The target is a DNA-binding transcriptional regulator of the ArsR family.

Target sequence: MARAATTTDAFNAIAEPRRREILDLLSGGERAVNDLVSALGLAQPQVSKHLRVLREVGLVDVRDEGRQRLYRMNGGPLKPIHDWVRRYEQLWEERFELLDEVLAEMKEEEDEHDGEPHGGADAAQ

Starting binder sequence: SKKEIKLLEAFLEEIEREFEYASEEFKNTDDAREKVINEIMMYILIKFIKRMKKKIKKLKKQQ

In silico complex, binder last:
């Protein structure tokens, strides 16, 4: 099912390196916007724009604590990315498993060839 | 055996080609989503490249 090109999802939200840096900082705990500004070396309006994008997809939440607003990471919207990464990795794991099967077959052929002829001249290599 | 090592080296070359494809797509795409996807693929493929290199090294020591 096709999505609109301008629809923001977790993939689009994390494509910007600065937004990934924000998420990394928030993975260590909640932070006020001024802490993020200091850590990133960006102007506060830029950080606020990034946070708005992350909030729109649900990757960050905000709560009030006294005079401060504290942002925190919410990992739920990363699930589609996690699922895709896991499937891609699993495909490669399966290829390694098949390779191991081929290596095991080659070892058996070597053992048979050392002991006895394999049934004549037309045996595969 | 020498046959086993050649098979593993051919498979390593295949993984390295996939990495090069992902690297080229990462460099050349203007699509933010495609940049993320290819960056993730490169990260994963590096892991399998290292694993295959260790496997080849171990097999060569046994030869």
């Amino acid at each position: 099912m096709a999505r609109a090109a301008t629809t923001t999802d977790a993939f689009n939200a994390i494509a910007e390196p600065r937004r990934r840096e924000i998420l990394d900082l928030l993975s260590g705990g909640e932070r006020a916007v001024n802490d993020l500004v200091s850590a990133l070396g960006l102007a506060q309006p830029q950080v606020s724009k990034h946070l708005r994008v992350l909030r729109e997809v649900g990757l960050v939440d905000v709560r009030d604590e006294g005079r401060q607003r504290l942002y925190r990471m919410n990992g739920g919207p990363l699930k589609p990315i996690h699922d895709w990464v896991r499937r891609y990795e699993q495909l490669w794991e399966e290829r390694f498993e098949l390779l191991d099967e081929v290596l095991a077959e080659m070892k058996e052929e070597e053992d048979e060839h050392d002991g006895e002829p394999h049934g004549g001249a037309d045996a595969a290599q | 055996s020498k046959k086993e090592i050649k098979l593993l080296e051919a498979f390593l070359e295949e993984i390295e080609r996939e990495f090069e494809y992902a690297s080229e797509e990462f460099k050349n795409t203007d699509d933010a989503r495609e940049k993320v996807i290819n960056e993730i693929m490169m990260y994963i493929l590096i892991k399998f490249i290292k694993r295959m290199k260790k496997k080849i090294k171990k097999l060569k020591k046994q030869q």

Every structure and outcome here is a computed prediction, and none has been tested experimentally.

Up, down or flat: how do E4Y, A32S and L45M affect predicted binding? Flat, so the starting binder remains the best design so far. In the binder's first helix, Tyr4 keeps the contacts with the target's Leu103 and Met106, removes a negative charge near Glu110 and hydrogen-bonds to the Lys107 backbone. In the second helix, Ser32 hydrogen-bonds to the target's Asn12, and Met45 meets Trp92 as leucine did. The binder's Glu39 loses its salt bridge to the target's Arg20, so gains and losses may cancel.

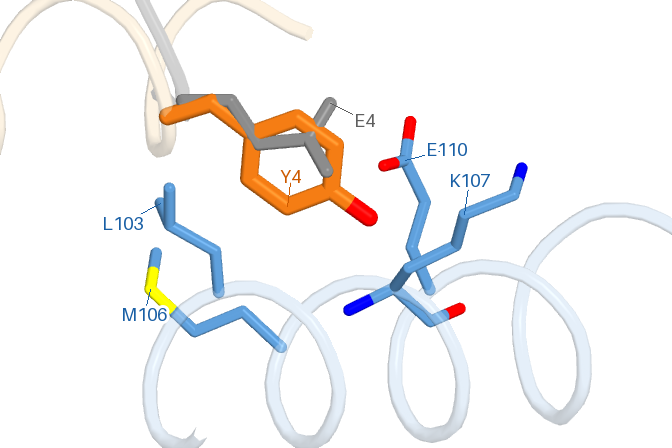
E4Y beside the target's Leu103, Met106, Lys107 and Glu110, with the old side chain gray, the new one orange and target residues blue. In every panel, a dashed line is a polar contact in that particular model; a bond that most other predictions lack is treated as absent in the text.

Weaker or stronger: the binder with I40V, F48V and R51E, all in the second helix? Weaker, by prediction. Val40 keeps the target's Trp84 but loses Val85, and Val48 no longer reaches Glu89 or Glu93. The binder's Arg51 paired with the target's Glu93 and lay against Phe96, whereas glutamate, which shares Glu93's charge, finds no stable partner. Smaller side chains and the reversed charge could both contribute.

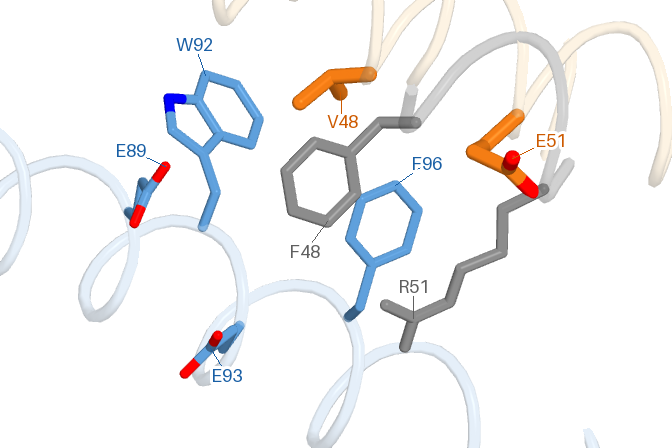
F48V and R51E with the target's Glu89, Trp92, Glu93 and Phe96.

What happens when the binder carries E14P, I15V and I40T? Binding is predicted to deteriorate. Pro14 gives up a salt bridge to the target's Arg95, and proline tends to disrupt helices. Its neighbor Val15 retains the target's Trp92 but falls short of Phe96. Thr40 still meets the target's Trp84 and Val85, though it brings a hydroxyl to a greasy surface.

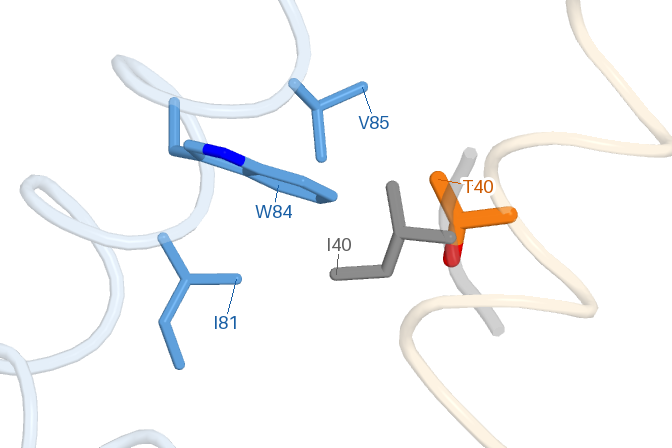
I40T with the target's Ile81, Trp84 and Val85.

Do V36L and M41K send predicted binding up, down or nowhere? Up, and this becomes the best design so far. In the binder's second helix, the longer Leu36 adds the target's Phe11 to existing contacts with Ile14 and Ala15. Lys41 lies against the target's Trp84 and Tyr88 as methionine did, an arrangement that suits lysine's long hydrocarbon stem. Fuller packing may outweigh the loss of the salt bridge to the target's Arg20, but neither substitution can be credited alone.

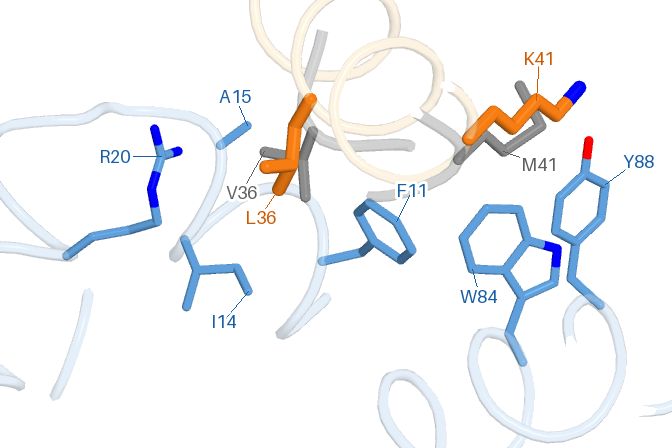
V36L and M41K with the target's Phe11, Ile14, Ala15, Arg20, Trp84 and Tyr88.

Is the binder weaker or stronger with K3R, L8A and M52A? Neither, in the model, so they are not kept. Near the binder's N-terminus, Arg3 gains a salt bridge to the target's Glu109. Ala8 loses the target's Leu103 and only grazes Leu99, while Ala52, in the second helix, keeps Phe96 but loses Leu99. The binder's Leu7 picks up the target's Leu103 and Met106, which may help compensate.

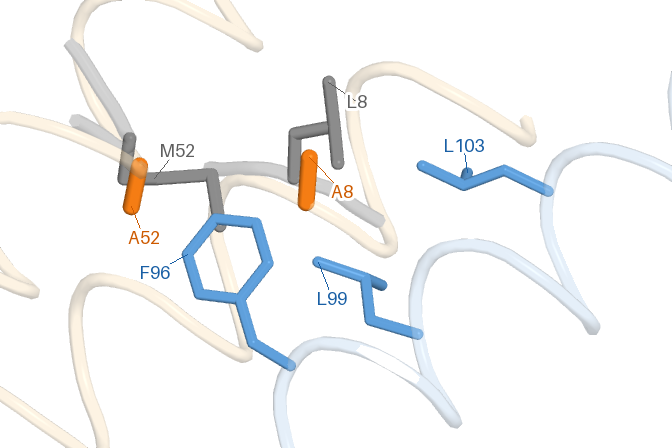
M52A and L8A with the target's Phe96, Leu99 and Leu103.

What becomes of binding with E4L, R33N and L45M? It is expected to deteriorate. The binder's Leu4 and Met45 preserve the hydrophobic contacts at their positions. Early in the second helix, Arg33 paired with the target's Asp9 and leaned on its Phe11, but the short, neutral Asn33 trades both for a hydrogen bond and contact with Asn12. That trade is a plausible cause.

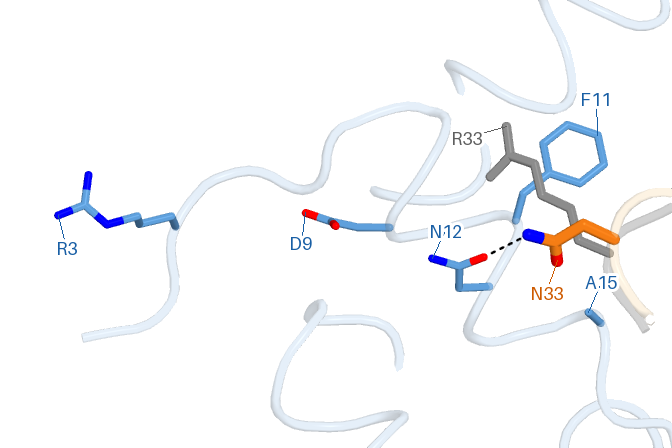
R33N with the target's Arg3, Asp9, Phe11, Asn12 and Ala15.

Up, down or flat for the F11H, I40N and L45R variant? Sharply down, by prediction, and the model cannot place the binder reliably. The binder's Phe11, in the first helix, sat among the target's Trp92, Arg95, Phe96 and Leu99, while Ile40 covered Trp84 and Val85, and Leu45 met Trp92. Polar or charged replacements probably suit these hydrophobic sites poorly, although there are no dependable new contacts to inspect.

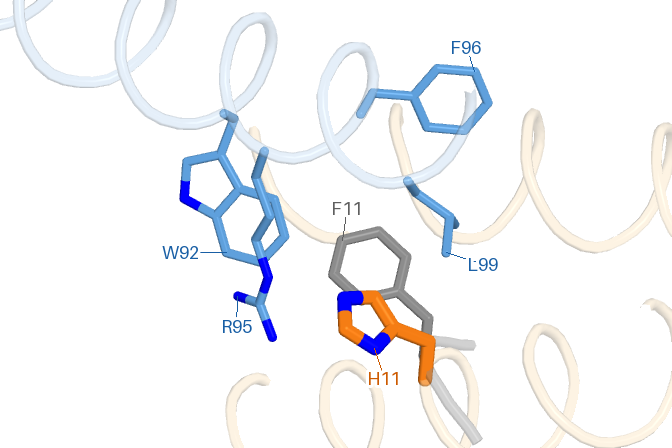
F11H with the target's Trp92, Arg95, Phe96 and Leu99.

Weaker or stronger with L7V, I15V and A32G? Neither is predicted, and the best design so far stands. In the binder's first helix, Val7 exchanges the target's Leu99 and Val102 for Leu103 and Met106, and Val15 again loses Phe96. Gly32 lacks the methyl group that rested on the target's Ala15, and only brushes it and Asn12. Together, these small trims appear tolerable.

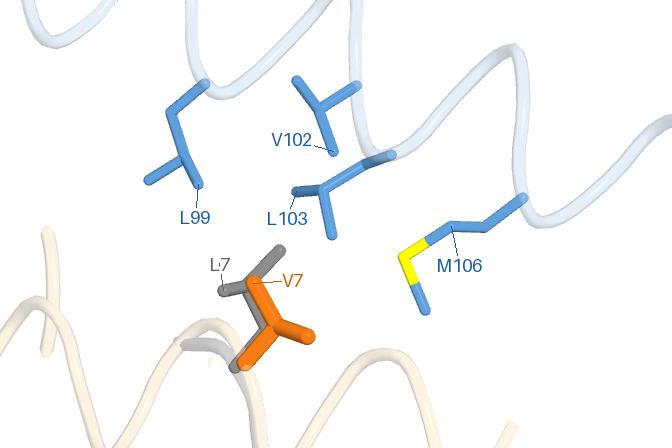
L7V with the target's Leu99, Val102, Leu103 and Met106.

What happens to binding when the second helix carries E39Q, I40V and F48I? The model expects it to deteriorate. The binder's Gln39 loses an already faint contact with the target's Arg20, and Val40 keeps both Trp84 and Val85. The larger change is at binder position 48, where phenylalanine spanned the target's Glu89, Trp92, Glu93 and Phe96, and isoleucine reaches only Trp92. As with valine earlier, a branched side chain seems a poor substitute for the broad ring.

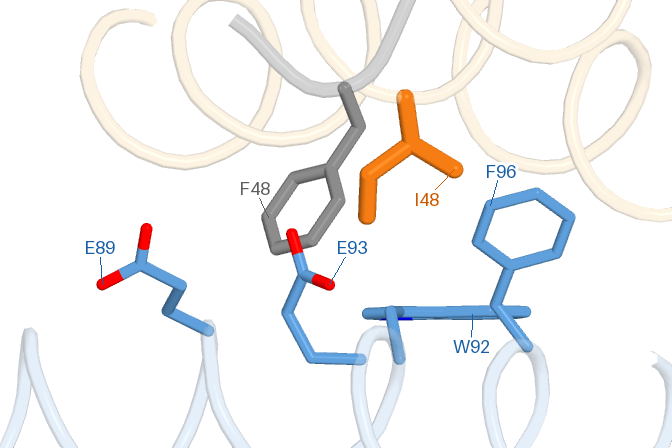
F48I with the target's Glu89, Trp92, Glu93 and Phe96.

Which way does predicted binding move with L7V, A32G and I37Q: up, down or flat? Up, and all three are carried forward in the best design so far. The binder's Val7 now rests on the target's Met106. The backbones of Gly32 and Arg33 hydrogen-bond to the target's Asn12, perhaps because glycine allows a closer approach, and Glu39 regains its salt bridge to Arg20. Gln37, in the second helix, meets the target's Phe11 and Trp84 as isoleucine did. L7V and A32G brought no gain alongside I15V, so keeping Ile15, adding Gln37 or both may matter.

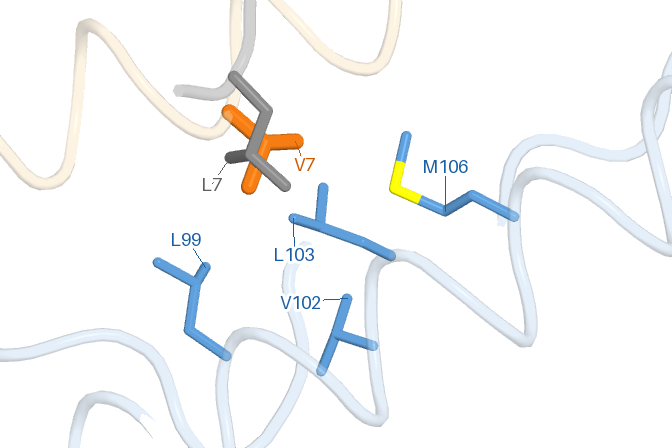
L7V with the target's Leu99, Val102, Leu103 and Met106.

Do K3N, E14Y and Q37Y make the binder weaker or stronger? Much weaker, the model predicts. The binder's Asn3 skims the target's Met106 as lysine did. Tyr14 gains contact with the target's Trp92 and a hydrogen bond to Arg95, while the binder's Phe11 loses Trp92. Tyr37 keeps glutamine's partners, the target's Phe11 and Trp84. Its bulk might fit badly there, but the contacts do not explain so large a drop.

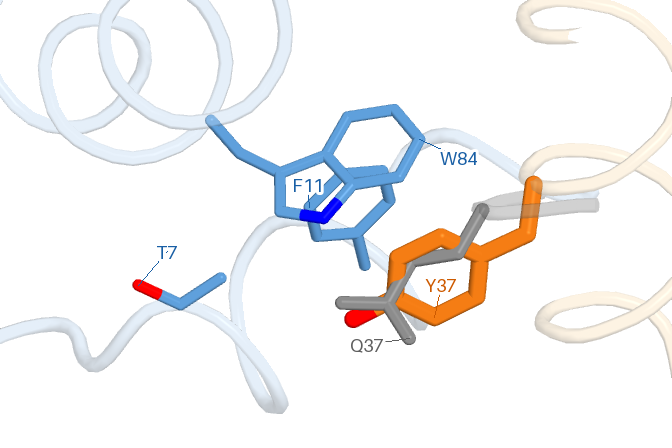
Q37Y with the target's Thr7, Phe11 and Trp84.

How does binding fare when the binder carries V7M, F11L and K41L? It is predicted to deteriorate greatly. The binder's Met7 spreads over the target's Val102, Leu103 and Met106, and Leu41 keeps Trp84 and Tyr88. Leu11, however, loses the target's Trp92, Arg95 and Phe96 and hardly reaches Leu99. This suggests that the site needs phenylalanine's size and flat shape as well as its hydrophobicity.

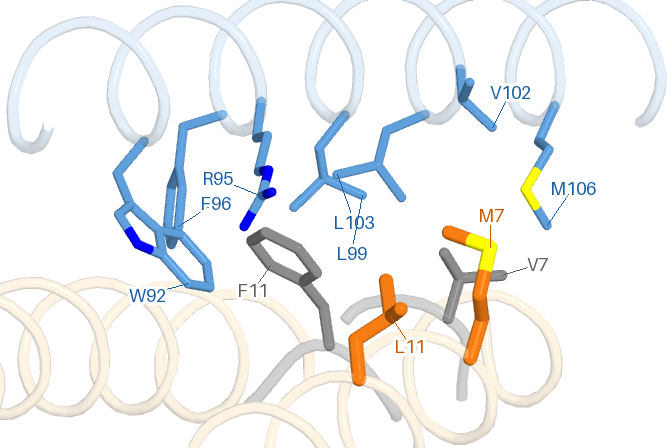
V7M and F11L with the target's Trp92, Arg95, Phe96, Leu99, Val102, Leu103 and Met106.

Up, down or flat with F11R and L36F? Down, in the prediction. Of the target residues that surrounded the binder's phenylalanine, Arg11 retains only Leu99, and its positive charge is an unlikely match for nearby Arg95. The binder's Phe36 keeps the target's Ile14 and Ala15 but loses the target's Phe11, despite being larger than leucine. The salt bridge to Arg20 also disappears, and either substitution could be responsible for the decline.

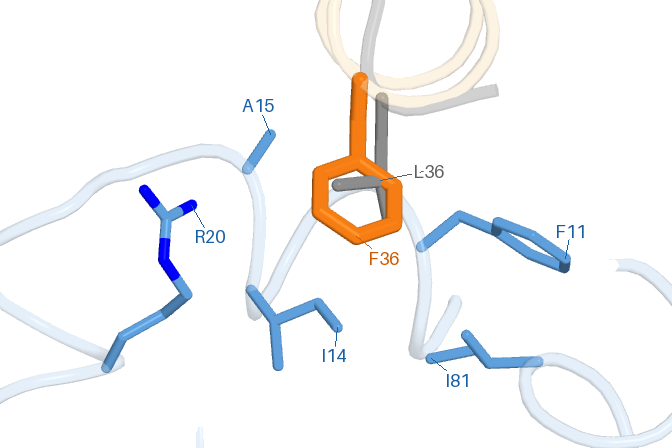
L36F with the target's Phe11, Ile14, Ala15, Arg20 and Ile81.

Weaker or stronger: a second helix bearing I40F, I44N and R51Y? Far weaker by prediction, and the binder shifts on the target. Its Phe40 trades the target's Trp84 for Tyr88, and Asn44 leaves Tyr88 and Glu89 for Trp92. Tyr51 gives up the salt bridge to the target's Glu93, lying along Phe96 and Leu99 and hydrogen-bonding to Asp100. These new contacts apparently cannot repay the shift, which also separates the binder's Phe11 from the target's Trp92, Arg95 and Phe96.

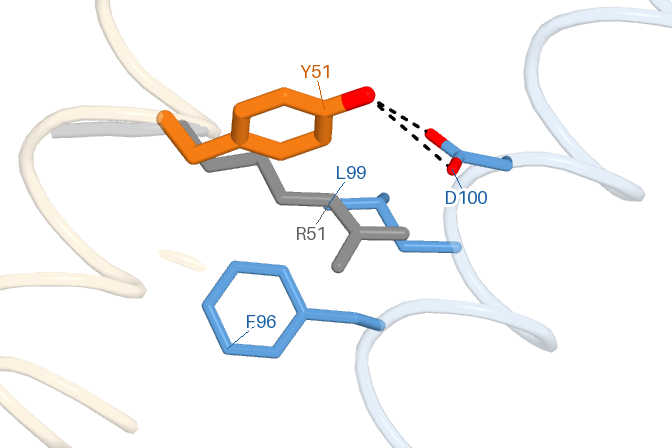
R51Y with the target's Phe96, Leu99 and Asp100, the old binder laid onto the new pose.

What happens to binding with R33K, R51V and M52R? The computed outcome is a decline. The binder's Lys33 keeps its contacts with the target's Phe11 and Asn12, but misses the salt bridge to Asp9 despite being positive. Val51 loses the target's Glu93 and Phe96, and Arg52 keeps Phe96 but loses Leu99. Arginine's reach and charge probably matter at binder positions 33 and 51, though neither is changed alone.

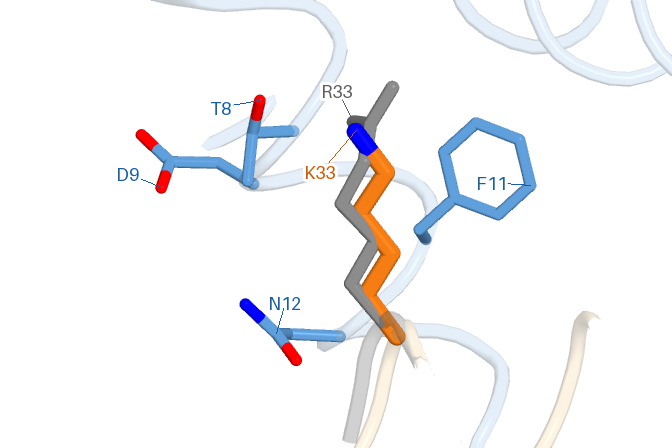
R33K with the target's Thr8, Asp9, Phe11 and Asn12.

Do K3R, Q37I and M52A take predicted binding up, down or nowhere? Down. The binder's Arg3 contacts the target's Met106 and pairs with Glu109, while Ala52 again loses Leu99. Ile37 has the same partners as glutamine, yet the binder's Arg33 loses its hydrogen bond to the target's Asn12, and Glu39 its salt bridge to Arg20. Since K3R and M52A appeared earlier in a neutral design, Gln37 may be helping its neighbors indirectly.

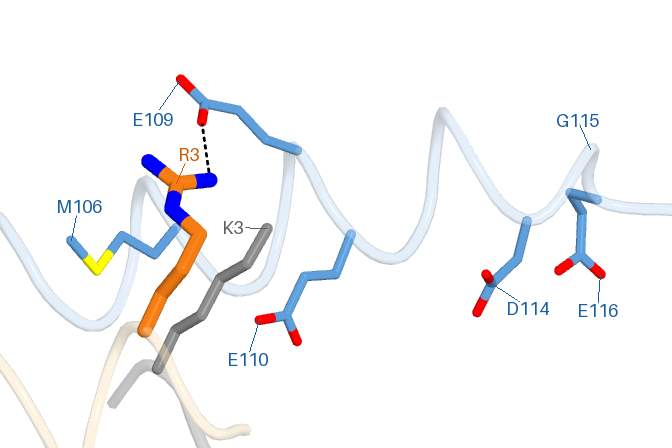
K3R with the target's Met106, Glu109, Glu110, Asp114, Gly115 and Glu116.

Is a binder with L8A, E14F and K41Q weaker or stronger? Weaker, as modelled. Its Ala8 loses the target's Leu99 and Leu103, while Gln41 keeps Trp84 and Tyr88 but drops lysine's charge. Phe14 settles against the target's Trp92 and Arg95, as the binder's Phe11 loses Trp92 and the salt bridge to Arg20 breaks. L8A was tolerated when binder position 7 held leucine, so it may cost more beside valine, but the cause is uncertain.

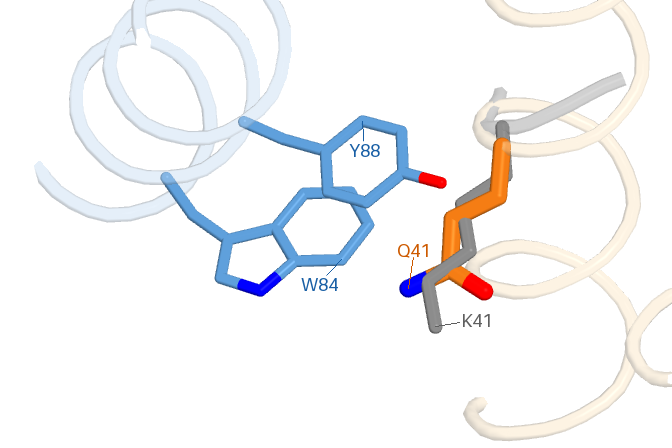
K41Q with the target's Trp84 and Tyr88.

What happens when the binder carries S1N, E14Y and D30W? Binding is expected to stay level, and they are not kept. At the binder's tip, Asn1 loses serine's hydrogen bond to the target's Glu110. Trp30, in the loop between the helices, has no lasting target contact, like the aspartate it replaces. Tyr14 meets the target's Trp92, this time without displacing the binder's Phe11. Its tolerance here hints that the earlier large drop involved Q37Y or K3N.

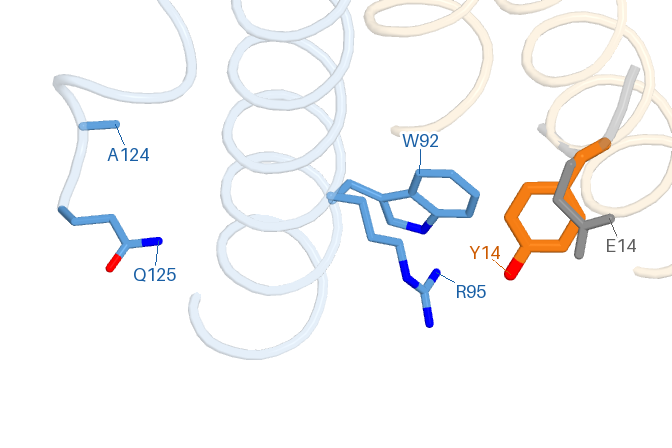
E14Y with the target's Trp92, Arg95, Ala124 and Gln125.

The best design overall carries L7V, A32G, V36L, I37Q and M41K. It is predicted to bind far better than the starting binder, with a confidently modelled interface.

Final binder sequence: SKKEIKVLEAFLEEIEREFEYASEEFKNTDDGREKLQNEIKMYILIKFIKRMKKKIKKLKKQQ

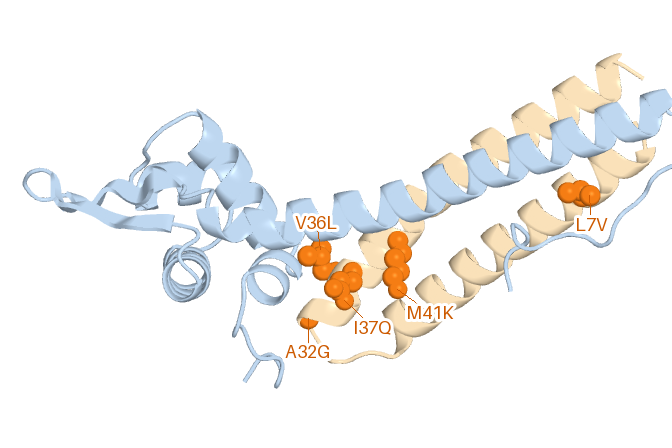
The final complex, with the target pale blue, the binder pale orange and side chains that differ from the start as orange spheres.

Since the substitutions came in groups, lessons about single positions are inferences. The predictions favor phenylalanine at binder positions 11 and 48, covering the target's Trp92 and Phe96, supported by hydrophobic Ile15, Leu45 and Met52. They favor isoleucine at binder positions 40 and 44 along the target's Trp84, Val85 and Tyr88, with lysine accepted at 41. Against the target's Phe11, Asn12, Ile14 and Ala15, the preferred binder combination is a tiny Gly32, an aliphatic Leu36 and a polar Gln37.

Around this core, the predictions favor long, positive binder side chains facing acidic target residues, especially Arg33 with Asp9 and Arg51 with Glu93. The final design also pairs its Lys47 with Glu89, Lys55 with Asp100 and Glu39 with Arg20. The binder's N-terminal end and position 30 appear more forgiving, and extra contacts from positions 3, 4 and 14 bring no evident gain. The changes to avoid are replacing either central phenylalanine, making the binder's hydrophobic core polar, removing those two arginines and, more tentatively, putting bulky rings at binder positions 36, 37 or 40.